The starting design is a helical minibinder of 64 residues, modelled against a kinase inhibitor from candidate-phyla bacteria.

Target: MRLISPAFTNNQNLPTEYTYEGLNINPPLIISEVPAGAKSLALIFIDLDALMDIWVHWLLYNINPAITRIEAGSLPEGATPGLNSLGSNVFDGPCPATGVHRYIFKLYALDSRLDLPPGADKEKLEIAMRGHVVEQSQLICLYKRK

Starting binder: QLSEEEIEKLLLKLLKAVEELYKEEGIDDKSDIIEVYDFYEKNKNKKGGARKTMKYMVKKVGVH

In silico complex, binder last:
């Protein structure tokens, strides 16, 4: 399973438009080689260098496993947004306090759809995914405030 | 969704974490942190004040 972006290369800078300092929208993503047994996808976007442990910027689950593209600033068809670390159900873009931060998109292929009520946070999503992860992939971007 | 009270608790925790980060990195100029505390005091009793302060803090000091 592969996760890439047409807007940036893995381990490179995230364009400002996909950050808090720009349009504050998700970047475009391309998904390929999803395992045939996948019944849903989940996506977690986090700051690895956050001040207070892990900071969640975007959380999606029950994504249709047949999807090949997530457009910029869009919710993919059938997906349920979970809560970011501000308790909002939308993408909240990078805005690091100091230095260059590493941000990671983690994509999970799951052998089931998740029976989660709306408003799941990262902890609830991870508990629900236990024992259901068939494959995972990642995409890393860097950002420093201008 | 977080309540105004929960947002206020989070923003104060984040401000303290930014102060500790500045100390650890040897950043002596704390004017942006002081501006956020001043904004907090002016707005904490206003409707939506916690969310407004969070947005101001992210712009001034970044947190994520």
């Amino acid at each position: 399973m592969r996760l890439i972006s047409p807007a940036f290369t893995n381990n490179q800078n995230l364009p400002t438009e996909y950050t808090y300092e720009g349009l504050n929208i998700n970047p475009p993503l391309i998904i390929s080689e999803v395992p045939a047994g996948a019944k849903s996808l989940a996506l977690i976007f986090i700051d690895l260098d956050a001040l207070m442990d892990i900071w969640v910027h975007w959380l999606l689950y029950n994504i249709n496993p047949a999807i090949t593209r997530i457009e910029a600033g869009s919710l993919p068809e059938g997906a349920t947004p979970g809560l970011n670390s501000l308790g909002s159900n939308v993408f909240d873009g990078p805005c690091p306090a100091t230095g260059v931060h590493r941000y990671i998109f983690k994509l999970y292929a799951l052998d089931s759809r998740l029976d989660l009520p709306p408003g799941a946070d990262k902890e609830k999503l991870e508990i629900a995914m236990r024992g259901h992860v068939v494959e995972q992939s990642q995409l890393i971007c860097l950002y420093k405030r201008k | 969704q977080l309540s105004e009270e929960e947002i206020e608790k989070l923003l104060l925790k984040l401000l303290k974490a930014v102060e500790e980060l500045y100390k650890e990195e040897g950043i002596d100029d704390k004017s942006d942190i002081i501006e956020v505390y001043d904004f907090y005091e002016k707005n904490k009793n206003k409707k939506g004040g916690a969310r407004k302060t969070m947005k101001y803090m992210v712009k001034k000091v970044g947190v994520h």

It sits mostly against target loops. From its first helix, K13, L14 and A17 cover the target's M52, while L21 and E25 reach the target's T98. Its third helix sets M54 against target L86 and V58 against target Y20 and C95, and both chain ends touch the target too. Structures and outcomes here all come from computation, with nothing measured at the bench. Each mutant is built on, and compared with, the best binder so far, which I call the template.

The first mutant is E25H, in the first helix, where the glutamate lies against the target's T98 and hydrogen-bonds to it. The result is a predicted loss, and the template stays. The complex can no longer be modelled reliably, perhaps because a ring cannot reproduce the reach and bonding of the flexible carboxylate side chain.

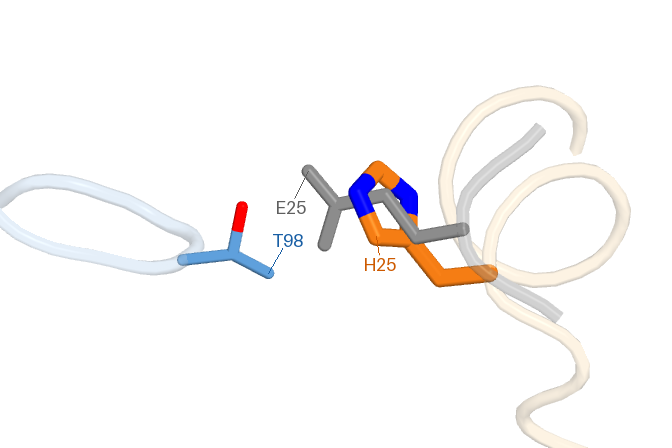
E25H beside target T98, with the old side chain gray, the new one orange and the target's residues blue. In every panel, a dashed line is a polar contact in that particular model; the text follows the consensus of the predictions, so the two can differ.

V58W+G62Q changes the valine lying against target Y20 and C95, and a tail glycine that grazes target C95, P96, A97 and R145. This brings a large predicted loss, with no trustworthy placement of the binder. Both substitutions add bulk, so crowding is plausible, but either could be responsible.

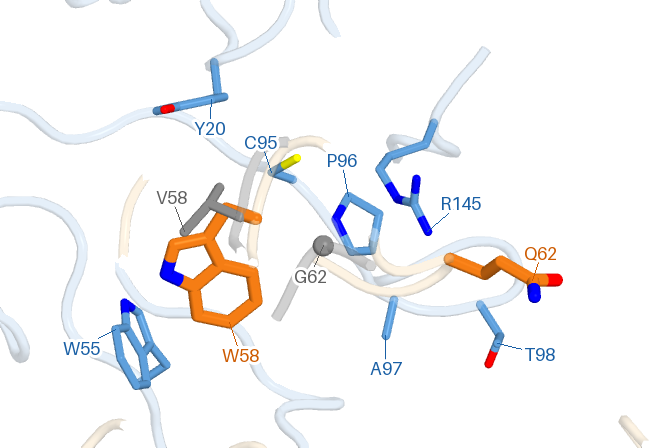
V58W+G62Q with target Y20, W55, C95 to T98 and R145.

L2Y+H64T alters both ends. L2 rests on target L86 and G87; H64 touches target W55 and H57 and hydrogen-bonds to D92, G93, C95 and Y103. A predicted gain makes this the template. Y2 keeps the leucine's partners, while T64 gives up the target's D92 and G93 but adds a side-chain bond to its C95 backbone. The larger ring or the more compact terminus could account for the gain.

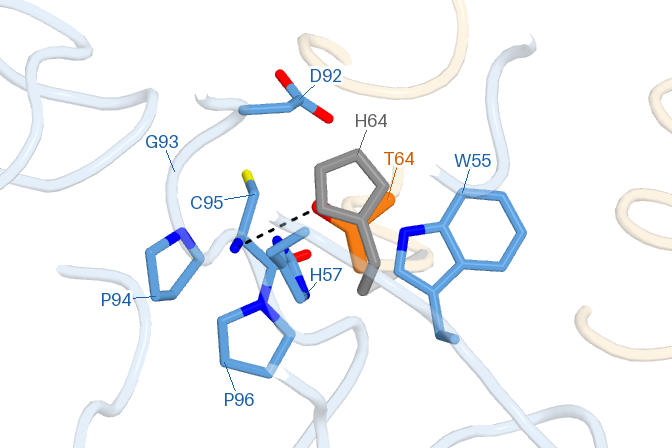
H64T with target W55, H57 and D92 to P96.

In L10F+L14F, two first-helix leucines become aromatic. Both touch the target's W55, and L14 also meets its M52. The predicted loss is large, and the binder finds no dependable position. Rigid rings may fit this surface less well than leucines, though the pair cannot be separated here.

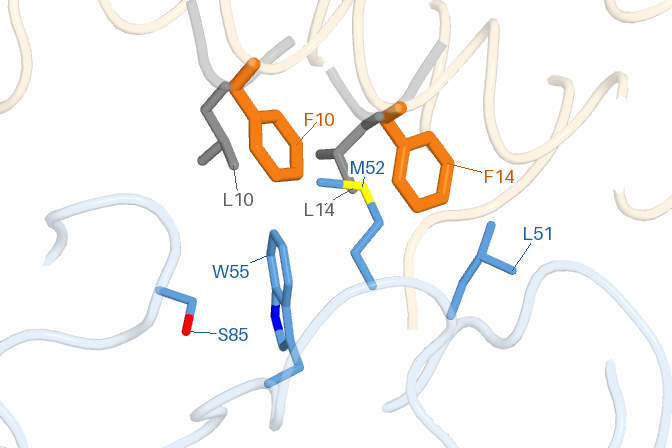
L10F+L14F with target L51, M52, W55 and S85.

Q1M+Y2F returns to the N-terminus, where Q1 skims target L83 and G87 and Y2 lies on target L86 and G87. It gives a predicted gain, and both substitutions are carried forward. M1 remains peripheral, while F2 keeps the ring contacts and adds a backbone hydrogen bond to target G87. A less polar terminus may settle better on this leucine-bearing loop.

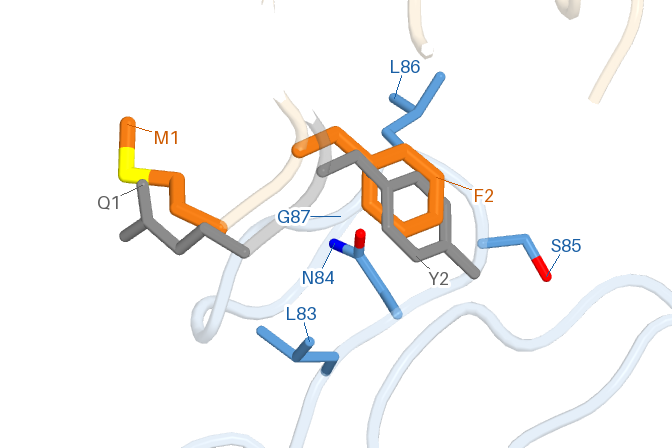
Q1M+Y2F with the target loop from L83 to G87.

L10W+G62L replaces the leucine against target W55 and the glycine, whose backbone in this template bonds to that of target A97. A large predicted loss follows, and the docking is uncertain. The tryptophan may be too big, or the tail may need glycine's freedom to lie so close to the target.

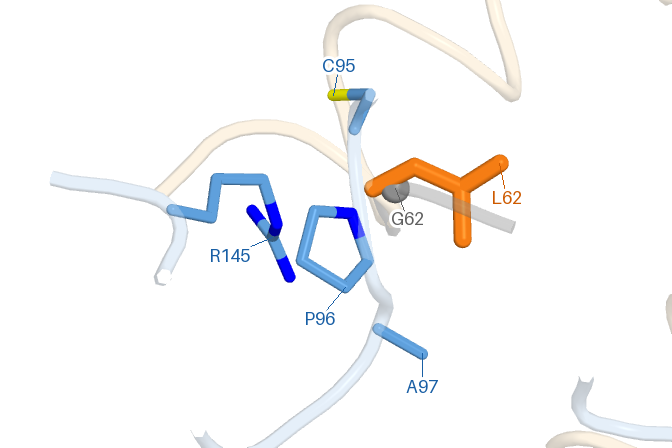
G62L with target C95, P96, A97 and R145.

L14M+G62F pairs a change at the same glycine with one at the leucine on target M52 and W55. Here too the predicted loss is large and no reliable complex emerges. Methionine is a mild replacement for leucine, so I suspect the ring at 62, but this mutant cannot establish that.

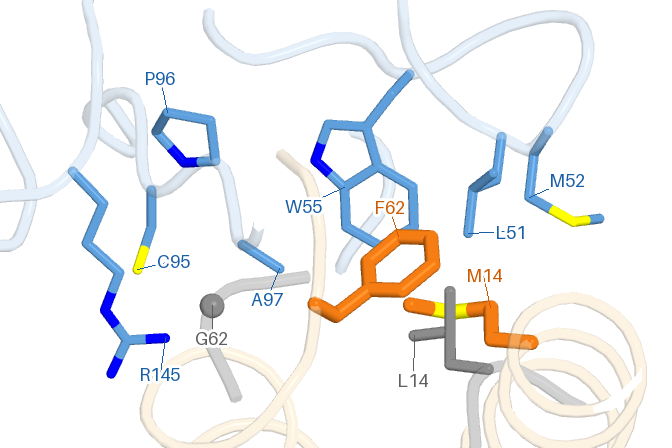
L14M+G62F with target L51, M52, W55, C95 to A97 and R145.

V18F+K59L works at the margins: V18, in the first helix, just reaches target L51, and K59, in the third, brushes target Y20 and R145. The prediction is essentially unchanged, so the template is kept. F18 now meets target M52, and L59 lies against target Y20 and E21 with a backbone bond to R145. Other contacts form too, but the binder's L10, K13 and A17 lose theirs with target W55, M52 and L51, respectively, which may cancel the benefit.

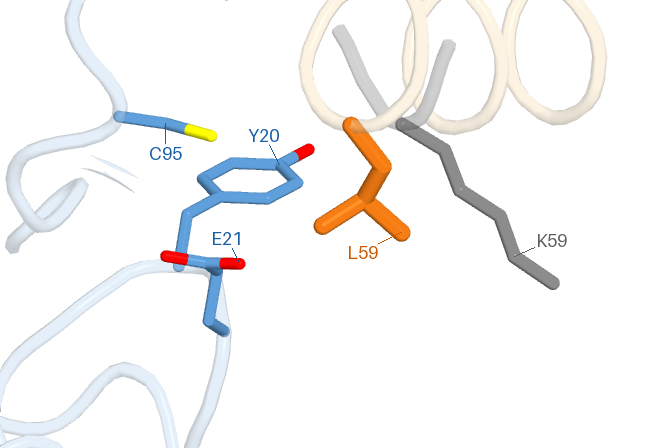
K59L with target Y20, E21 and C95.

V58L alone lengthens the side chain that sits against target Y20 and C95. That one extra carbon produces a large predicted loss and leaves the binding mode unresolved. Taken with the earlier tryptophan, it suggests a tight space suited to a small, beta-branched residue.

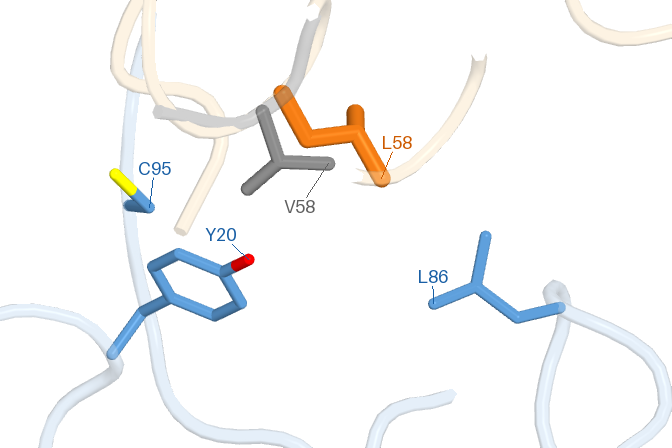
V58L with target Y20, L86 and C95.

T64P changes the last residue, which touches target W55 and hydrogen-bonds to target H57, C95 and Y103. The predicted gain is large, and proline enters the template. The tail rearranges: P64 leaves those partners, rests on target M52 and makes a backbone bond to target L51. Elsewhere the binder's F2 reaches target L83, its V58 reaches target L86 and its K60 backbone bonds to target R145, while its A17 loses target L51. Proline probably restrains the tail in a shape that seats the whole binder better.

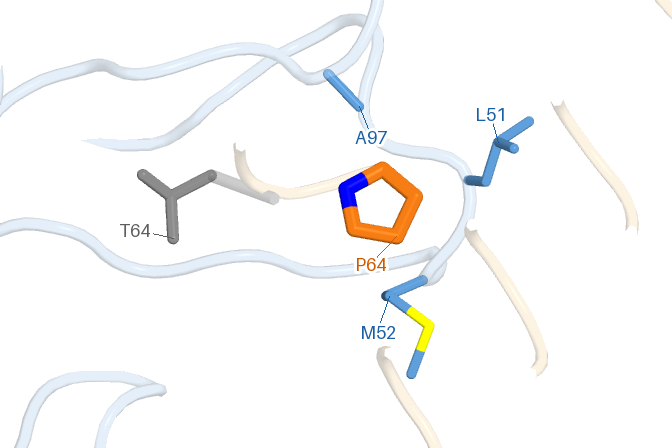
T64P with target L51, M52 and A97.

F2I+G62L replaces the ring spanning target L83, L86 and G87, and the glycine, now only lightly touching target C95 to A97 and R145. The mutant shows a large predicted loss, without a credible docked position. Isoleucine may cover the loop less well, but every mutant that replaces G62 has lost its placement, so the blame need not lie with position 2.

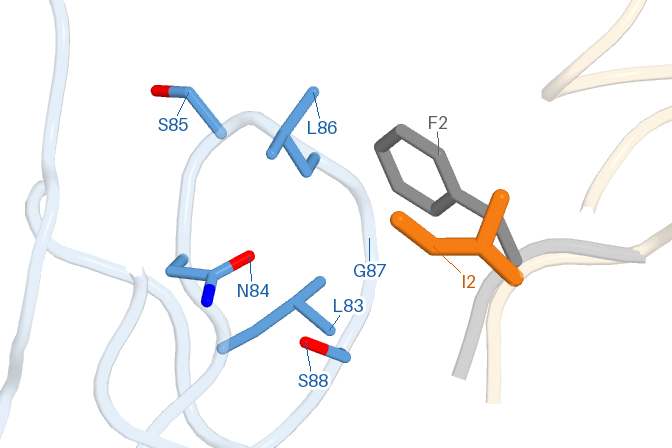
F2I with the target loop from L83 to S88.

E25D+P64D shortens the glutamate bonded to target T98 and puts an acid in place of the proline on target L51 and M52. Together they cause a large predicted loss. D25 hardly reaches T98 and makes no hydrogen bond. D64 finds several partners, including target A50, L51, W55 and C95, but lies close to target D47, where like charges should repel. The contacts that F2, V58 and K60 gained with the proline disappear as well. Either substitution could be costly.

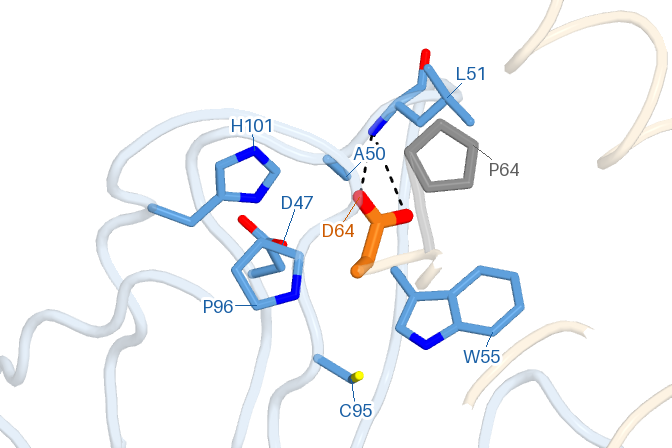
P64D with target D47, A50, L51, W55, C95, P96 and H101.

L14Y is a single substitution at the leucine against target M52 and W55. It comes out as a large predicted loss. The tyrosine keeps both partners, yet the binder's F2 loses target L86 and its K60 loses the bond to target R145. The local contacts do not explain the result; possibly the larger ring shifts the binder as a whole.

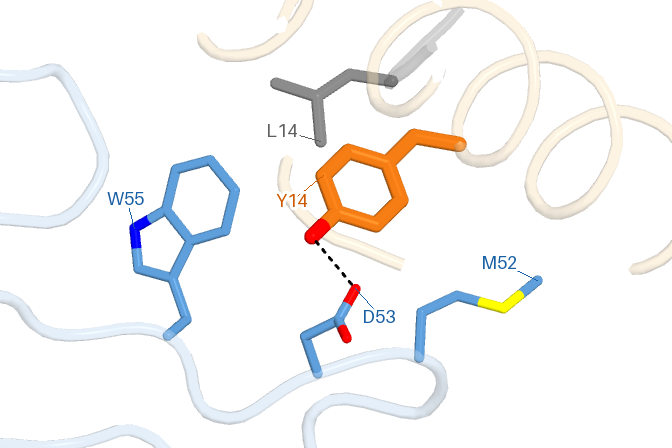
L14Y with target M52, D53 and W55.

E25A+K55L removes the carboxylate at target T98 and replaces a third-helix lysine that only skirts target Y20. The outcome is a predicted loss. A25 has no lasting contact, L55 is as marginal as the lysine, and the bond from binder K60 to target R145 goes. Losing the hold on T98 is the likelier cause, in line with E25H.

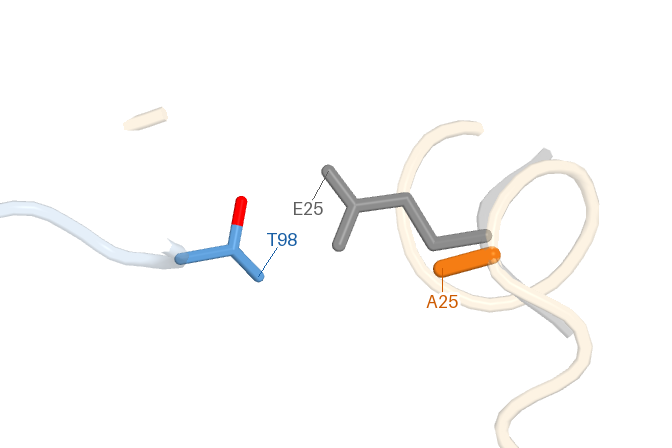
E25A with target T98.

L10M+E25F changes the first-helix residues that touch target W55 and T98, respectively. There is a large predicted loss. M10 moves over to target S85, and F25, which has no hydrogen-bonding side chain, scarcely meets T98. The binder's K55 gains a backbone bond to target Y20, but its K60 lets go of target R145. The helix seems to lose its hold at both substituted sites.

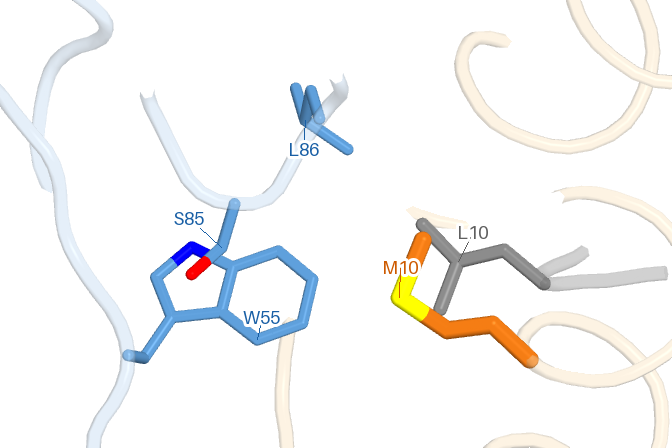
L10M with target W55, S85 and L86.

M1Y+L14F replaces the methionine that hovers by target L83 and G87 to N89, and the leucine on target M52 and W55. This amounts to a large predicted loss. Y1 stays peripheral and F14 keeps the leucine's partners. Binder L10 gains target L86, but binder F2 loses target L83 and binder V58 loses target L86. The resemblance to L14Y points toward the ring at 14, without isolating it.

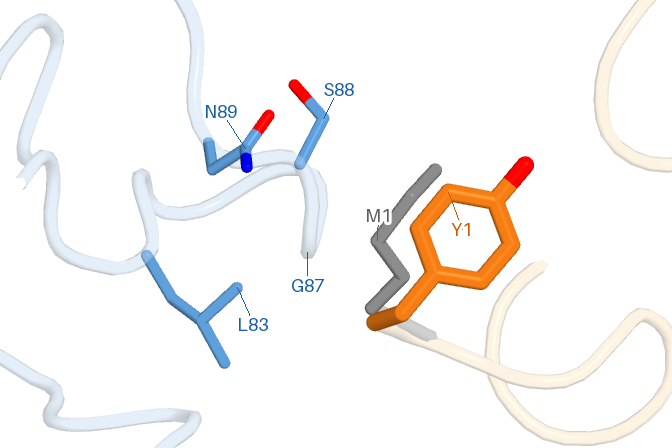
M1Y with target L83, G87, S88 and N89.

The best design overall is therefore the T64P template, which differs from the start by Q1M+L2F+H64P. It represents a large predicted gain, and its interface is modelled with confidence.

Final binder: MFSEEEIEKLLLKLLKAVEELYKEEGIDDKSDIIEVYDFYEKNKNKKGGARKTMKYMVKKVGVP

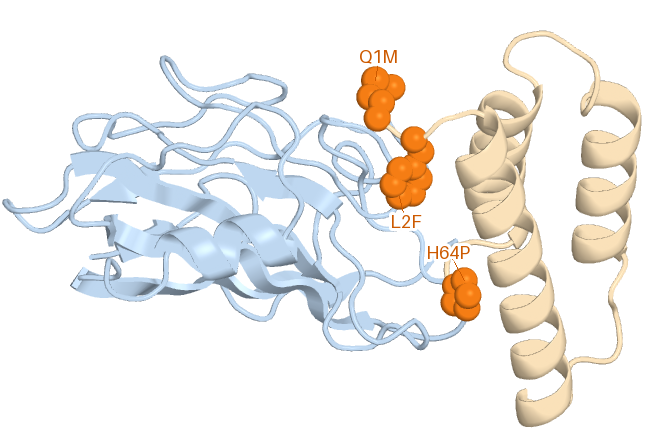
The final complex, target in pale blue and binder in pale orange, with side chains that differ from the start as orange spheres.

For this target, the predictions favor a closely fitted, mostly nonpolar binder held at both ends. At the N-terminus, they favor phenylalanine at 2 across the target's L83, L86 and G87, though it was only introduced alongside M1. In the first helix they favor leucines at 10 and 14 over the target's W55 and M52, with the evidence firmer for 14, and glutamate at 25 for its reach to target T98. In the third helix they favor a compact valine at 58 among target Y20, L86 and C95. The clearest gain comes from proline at 64, against target L51 and M52, with the backbone of binder residues 60 to 63 bonding to target R145, C95 and A97.

The predictions argue against rings at 14, anything larger than valine at 58, and losing the glutamate at 25. Side chains at 62 and an acid at 64 near the target's D47 also look unwise, although those were only tried in pairs. Added hydrophobic bulk at the margins, at 18 and 59, brings no predicted benefit.